Designing a Minibinder Against a Membrane-Bound Lysozyme Inhibitor

The target is the membrane-bound inhibitor of C-type lysozyme from Atopomonas, and the sequence used may represent one domain of it.

Target sequence: MLRLGLVAVLFGLAGCASQPGTPFSQPAAWQHWQCEGGEQFRWRFADASNEVVELRLDALAFTLPRQPSGSGMLYSDATLVFHAKGDEALLYWAADDELIGRACRAAQGAGQ

Its binding site combines strand residues E39, L57, L60, F62 and W93 with loop residues D58, A78, T79, A95, D96, E98 and I100, giving a mixture of hydrophobic surface and acidic side chains. The binder is a 69-residue helical protein.

Starting binder: SDEEYRAMLRYLESDEFRREIAPLVREAAKGAGVPITPAEVERLHQIERTRRTIKAIYKHRQAKRRAAQ

Structure prediction before any mutation:
Amino acid sequence: MLRLGLVAVLFGLAGCASQPGTPFSQPAAWQHWQCEGGEQFRWRFADASNEVVELRLDALAFTLPRQPSGSGMLYSDATLVFHAKGDEALLYWAADDELIGRACRAAQGAGQ
Amino acid sequence: SDEEYRAMLRYLESDEFRREIAPLVREAAKGAGVPITPAEVERLHQIERTRRTIKAIYKHRQAKRRAAQ
């Protein structure tokens, strides 16, 4: 079933019903975040789907797909977990859950 | 320190490390539902070694920043 637009298929994508994640979607702006204890990192959504976070921790770069979560938004790969809820997040190592930072939030002066 | 970091990198390349994490690698294969073949065990081992190498790099840089304060 589909709402599809057979005759209106000339819009092709069914009026923006869905869009596959493409390498040409524009990434969001980088956000600078800081945690209690002073750790800092930058992150952004890779495109408008919000299915992937790009994160920079010092010179290290991570690409974190969205994972199922009962609470908040969970982004992780084999190495790093970024778990955001509201305007705060946890950042920790995936292998052993060792914390990198807690109560992480947008740094003072970050764009709104 | 630099010496601790280099020792960690040598350890992560060693047969001792491979043997110590072998149970973890087998449990990860079971949890992911992949066949436990030599090729998959090697792939999962390299993933785990890489995870620990990345953590070691970050902690080394962190320690150098603290020493500079």

The binder engages the site through its third helix. Its R51 hydrogen-bonds to the backbone of target A78, and its I54 rests against target F62 and T79. Binder Y58 lies among target L57, D58, L60, W93 and I100, and both it and Q62 hydrogen-bond to target E39. Binder K55, K59 and R65 form salt bridges with the target's acidic residues.

All structures and effects on binding described here come from calculation rather than experiment. Each design makes replacements in the reference, the best binder so far, and is compared with it. The starting binder is the first reference.

The first design combines R51H and R65K and is predicted to be strongly deleterious. No reliable bound structure emerges. Histidine may be too short to reach target A78 as R51 does, and lysine may not reproduce the salt bridges from R65 to target E39 and D58, but the two effects cannot be separated.

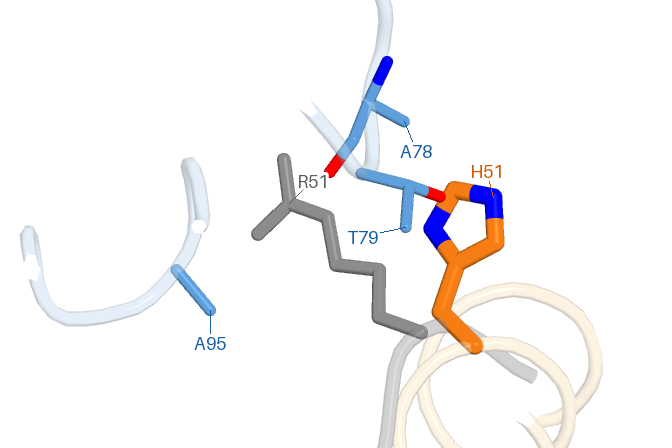
R51H overlaid on the reference pose near target A78, T79 and A95, with the old side chain gray, the new one orange and target residues blue. Throughout, dashed lines are the polar contacts of just the one model drawn; the text counts only contacts that most of the models share.

For V25A with I54S, the prediction is strongly beneficial. Position 25, in the second helix, has no persistent target contact either way. Serine gives up the isoleucine's packing and only grazes target L60, F62, T79 and W93, while binder Y58 and Q62 lose their hydrogen bonds to target E39. These losses do not explain the gain. A smaller residue may let the helix seat more comfortably, though V25A could also contribute. This design becomes the reference.

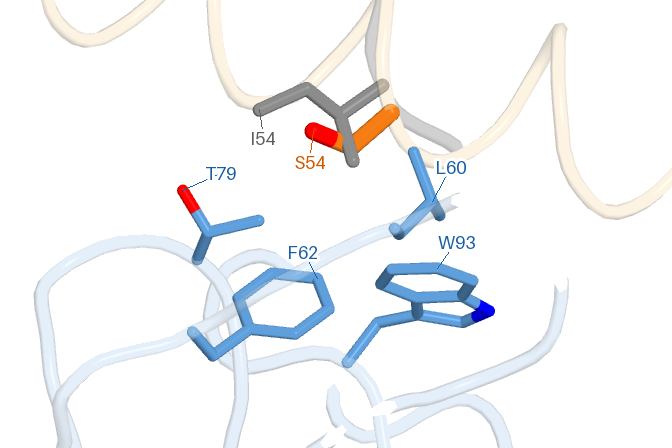
I54S beside target L60, F62, T79 and W93.

Pairing S54M with K55L is predicted to be strongly deleterious, and the binding mode becomes uncertain. In the reference, K55 lies against target W93 and forms salt bridges with D96 and E98. Leucine cannot supply that charge, and methionine may crowd the space around position 54.

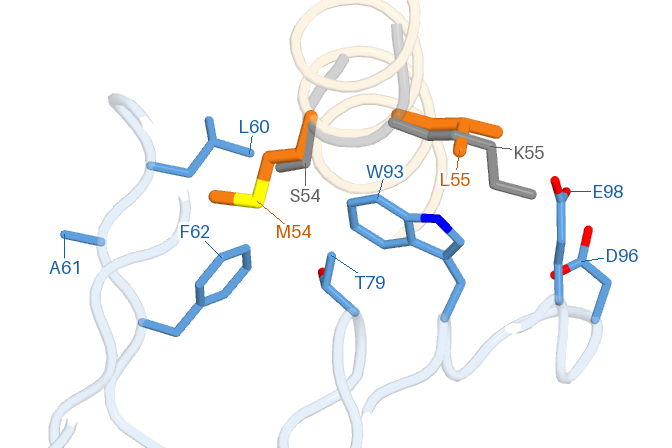
S54M and K55L overlaid on the reference pose near target F62, W93, D96 and E98.

S54M with K55W likewise gives a strongly deleterious prediction and no dependable complex. An aromatic ring does not rescue the pair, although the shared methionine prevents a separate judgment of position 55.

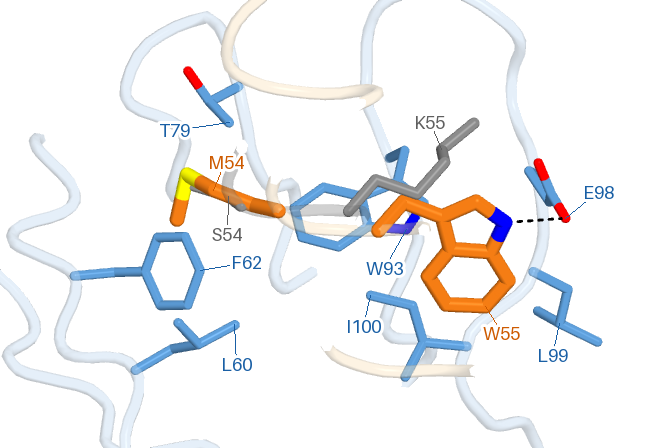
S54M and K55W near target L60, F62, W93 and E98.

The combination of R51Q and S54P is expected to be strongly deleterious. Its placement on the target is unresolved. Glutamine shortens the side chain that touches target A78, T79 and A95, while proline, lacking a backbone amide hydrogen, may distort the binding helix.

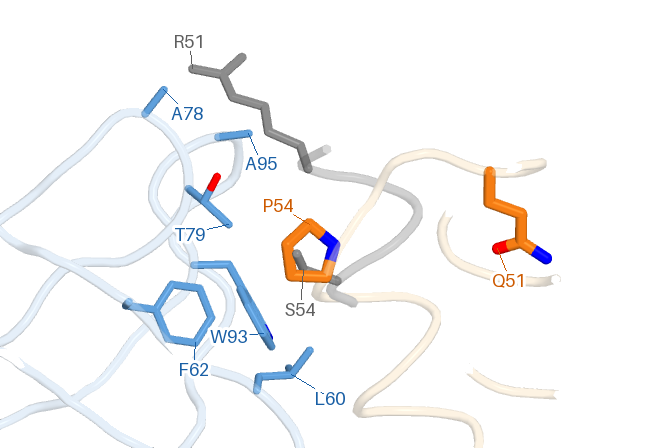
R51Q and S54P near target F62, A78, T79 and A95.

Together, I57K and R66E are predicted to be strongly deleterious, again without a trustworthy bound arrangement. The first puts a charge where isoleucine meets target L60, and the second puts an acid near target E39, which R66 brushes. Either mismatch could be responsible.

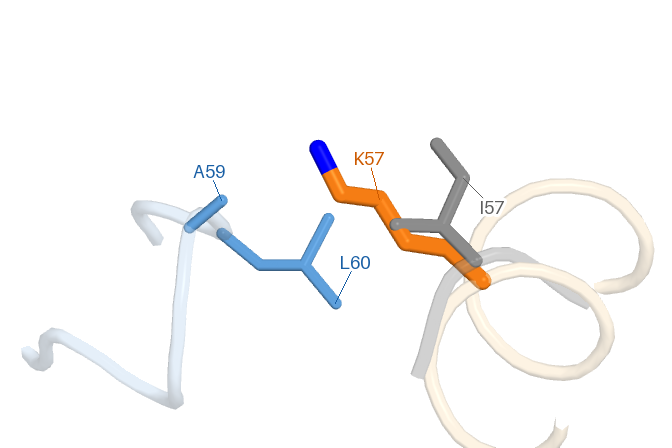
I57K overlaid on the reference pose beside target A59 and L60.

T50F with R51Y also has a strongly deleterious predicted effect, and the model cannot place the binder with confidence. Binder T50 only skims target T79, while R51 reaches the backbone of A78. Adjacent aromatic rings may fit this loop poorly.

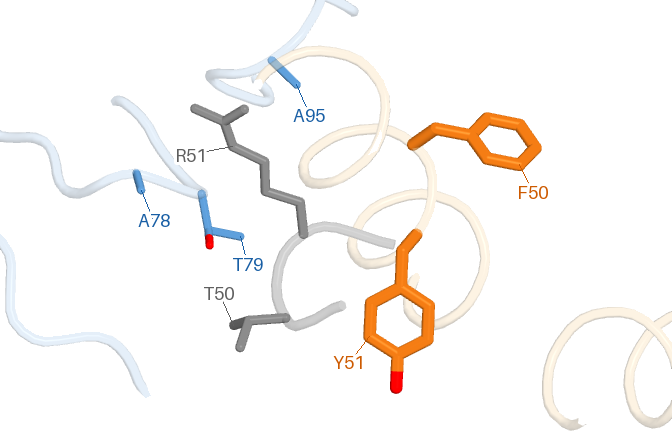
T50F and R51Y overlaid on the reference pose near target A78, T79 and A95.

The single replacement S54N is predicted to be strongly deleterious. Asparagine presses against target L60 and F62, and binder Y58, Q62 and R65 gain polar contacts with target E39, but R51 loses its packing against target A78. Even modest extra bulk at position 54 may shift the helix or bury an amide unfavorably.

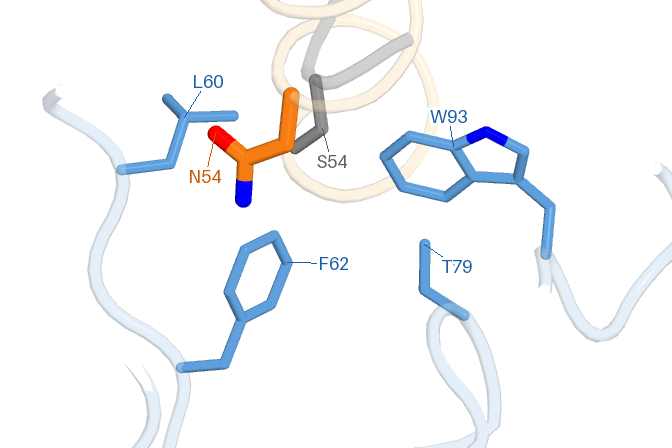
S54N beside target L60, F62, T79 and W93.

R61S, on its own, is predicted to be beneficial. The arginine forms a salt bridge with target D58 and touches A59, whereas serine sits against D58 and hydrogen-bonds to it. Binder Y58 and Q62 regain their hydrogen bonds to target E39, and R65 forms a salt bridge with it. The shorter side chain plausibly lets this end of the helix settle closer. The reference now includes R61S.

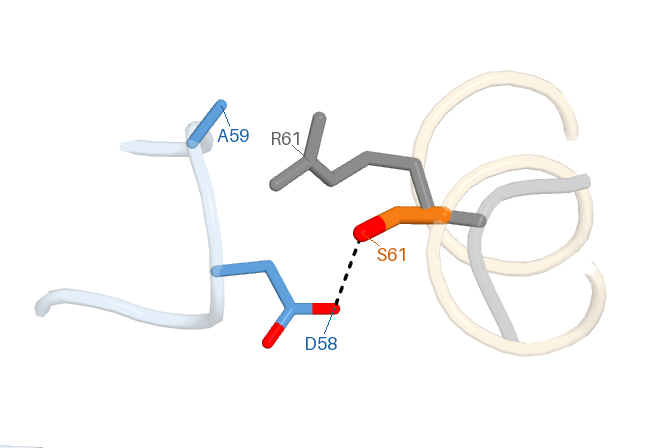
R61S beside target D58 and A59.

A deleterious effect is predicted for T50Q with R51W. Position 50 still has only a glancing contact with target T79. Tryptophan spreads over target T79, W93, A95 and D96 but loses the arginine's hydrogen bond to A78, and the added surface apparently does not compensate.

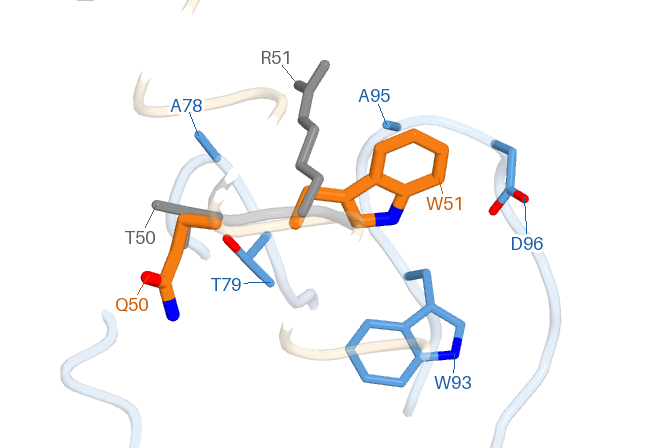
T50Q and R51W near target A78, T79, W93, A95 and D96.

With T50Q and R51Q, the predicted effect is strongly deleterious. Glutamine 51 keeps the hydrogen bond to target A78 but no longer lies against that residue. The bond alone thus seems insufficient, and arginine's length or charge may matter, although T50Q is not tested separately.

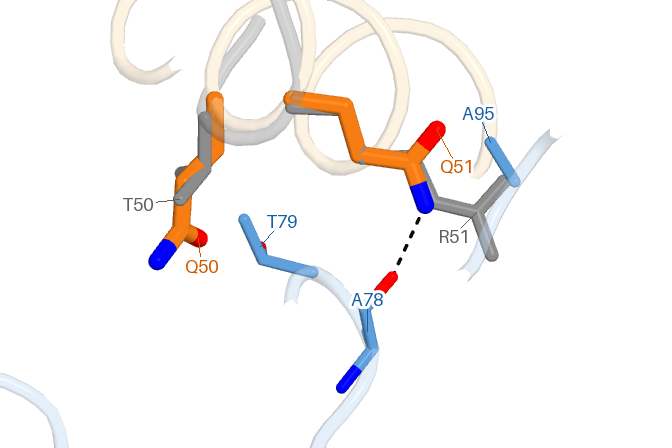
T50Q and R51Q near target A78, T79 and A95.

S54P combined with I57L is predicted to be strongly deleterious. Leucine preserves the contact with target L60, and proline touches target F62 and T79 as well as W93, which the serine now meets. However, binder R51 loses its packing against target A78 and T79, and Y58 loses its bond to E39, consistent with a disturbed helix.

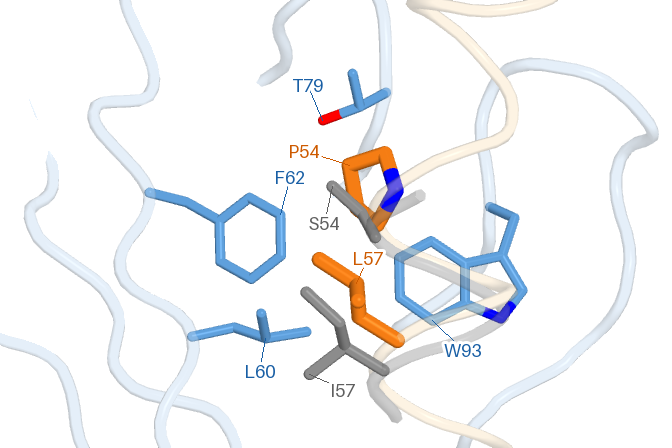
S54P and I57L near target L60, F62, T79 and W93.

For S54W alone, the prediction is strongly deleterious. Tryptophan contacts target F62 and T79 instead of W93, and binder R51 again loses its packing against A78. As with asparagine, a larger side chain here appears to displace a useful neighbor.

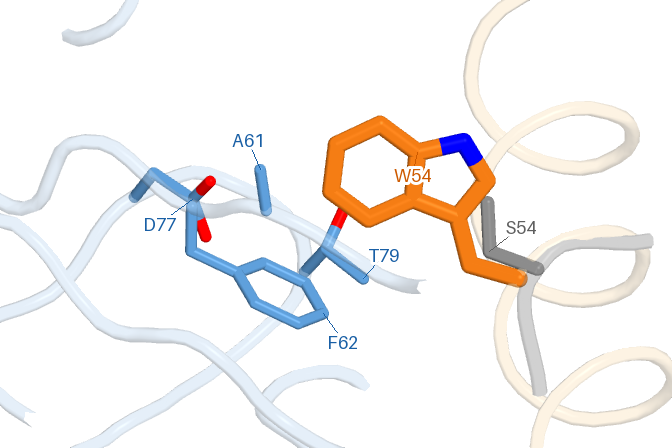
S54W near target F62, D77 and T79, with the reference binder overlaid on the new pose.

The pair P23A and E48A is predicted to be beneficial. Neither position contacts the target consistently, before or after, so the contacts offer no explanation. Alanine may stabilize the second and third helices, and removing glutamate may lessen repulsion from the acidic site. Both replacements enter the reference.

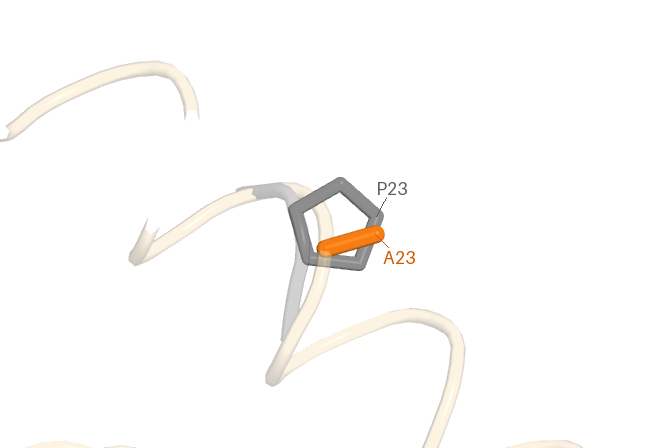
P23A, with no target residue near enough to be shown.

K55I is predicted to be deleterious. Isoleucine keeps the contact with target W93 but loses the salt bridges to D96 and E98. This isolated replacement suggests that lysine's charge matters, in keeping with the earlier leucine and tryptophan designs.

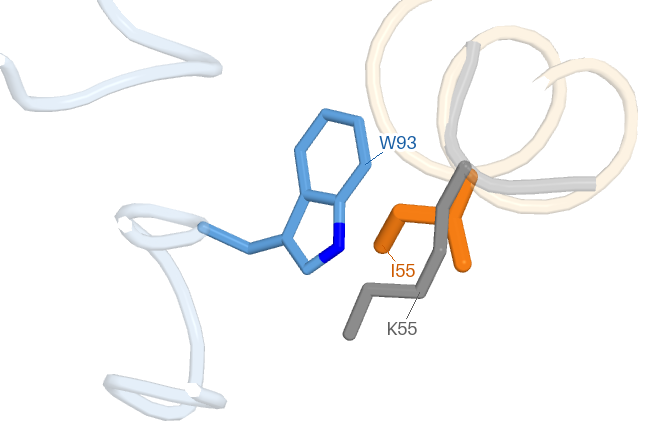
K55I beside target W93, with the reference binder overlaid on the new pose.

R65Y is predicted to be neutral. The salt bridges to target E39 and D58 disappear, and tyrosine finds no lasting contact. Meanwhile binder I47 meets target A78 and Q62 hydrogen-bonds to D58, perhaps offsetting the loss. The reference keeps R65.

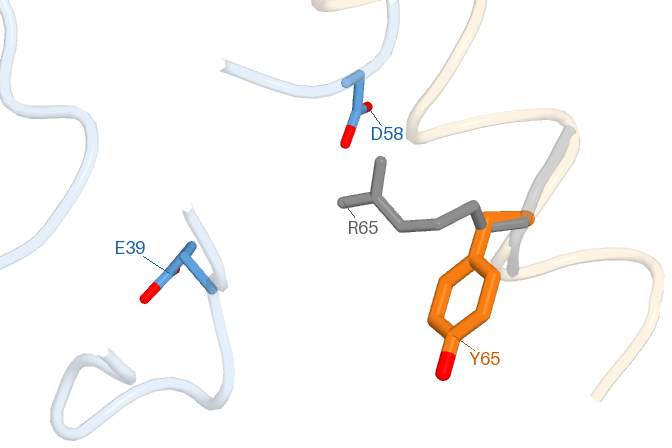
R65Y near target E39 and D58.

The best design overall carries P23A, V25A, E48A, I54S and R61S. It has a confidently modelled interface and is predicted to bind far better than the starting binder.

Final binder: SDEEYRAMLRYLESDEFRREIAALAREAAKGAGVPITPAEVERLHQIARTRRTSKAIYKHSQAKRRAAQ

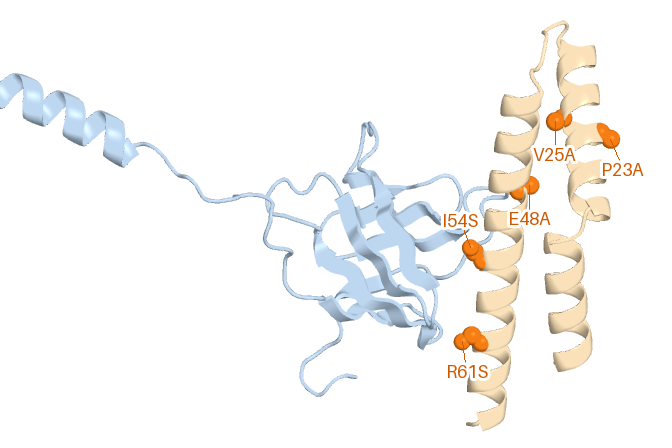
The final complex, with the target pale blue, the binder pale orange and the side chains that differ from the start as orange spheres.

Against this target, the predictions favor a helix with arginine at position 51 reaching the target's A78 loop, and lysine at 55 lying across target W93 toward D96 and E98. Binder I57 and Y58 cover the hydrophobic surface, K59 pairs with target E98, and Y58, Q62, R65 and R66 gather around target E39. Of these, Y58, K59 and Q62 are never varied, and R65 appears replaceable by tyrosine.

Small serines are favored at 54, facing target W93, and at 61, hydrogen-bonding to target D58. Away from the interface, the alanine replacements are favored as part of their pairs. The predictions argue against larger residues or proline at 54, against removing the charge at 55, and against replacing R51, although that position is only ever changed alongside another.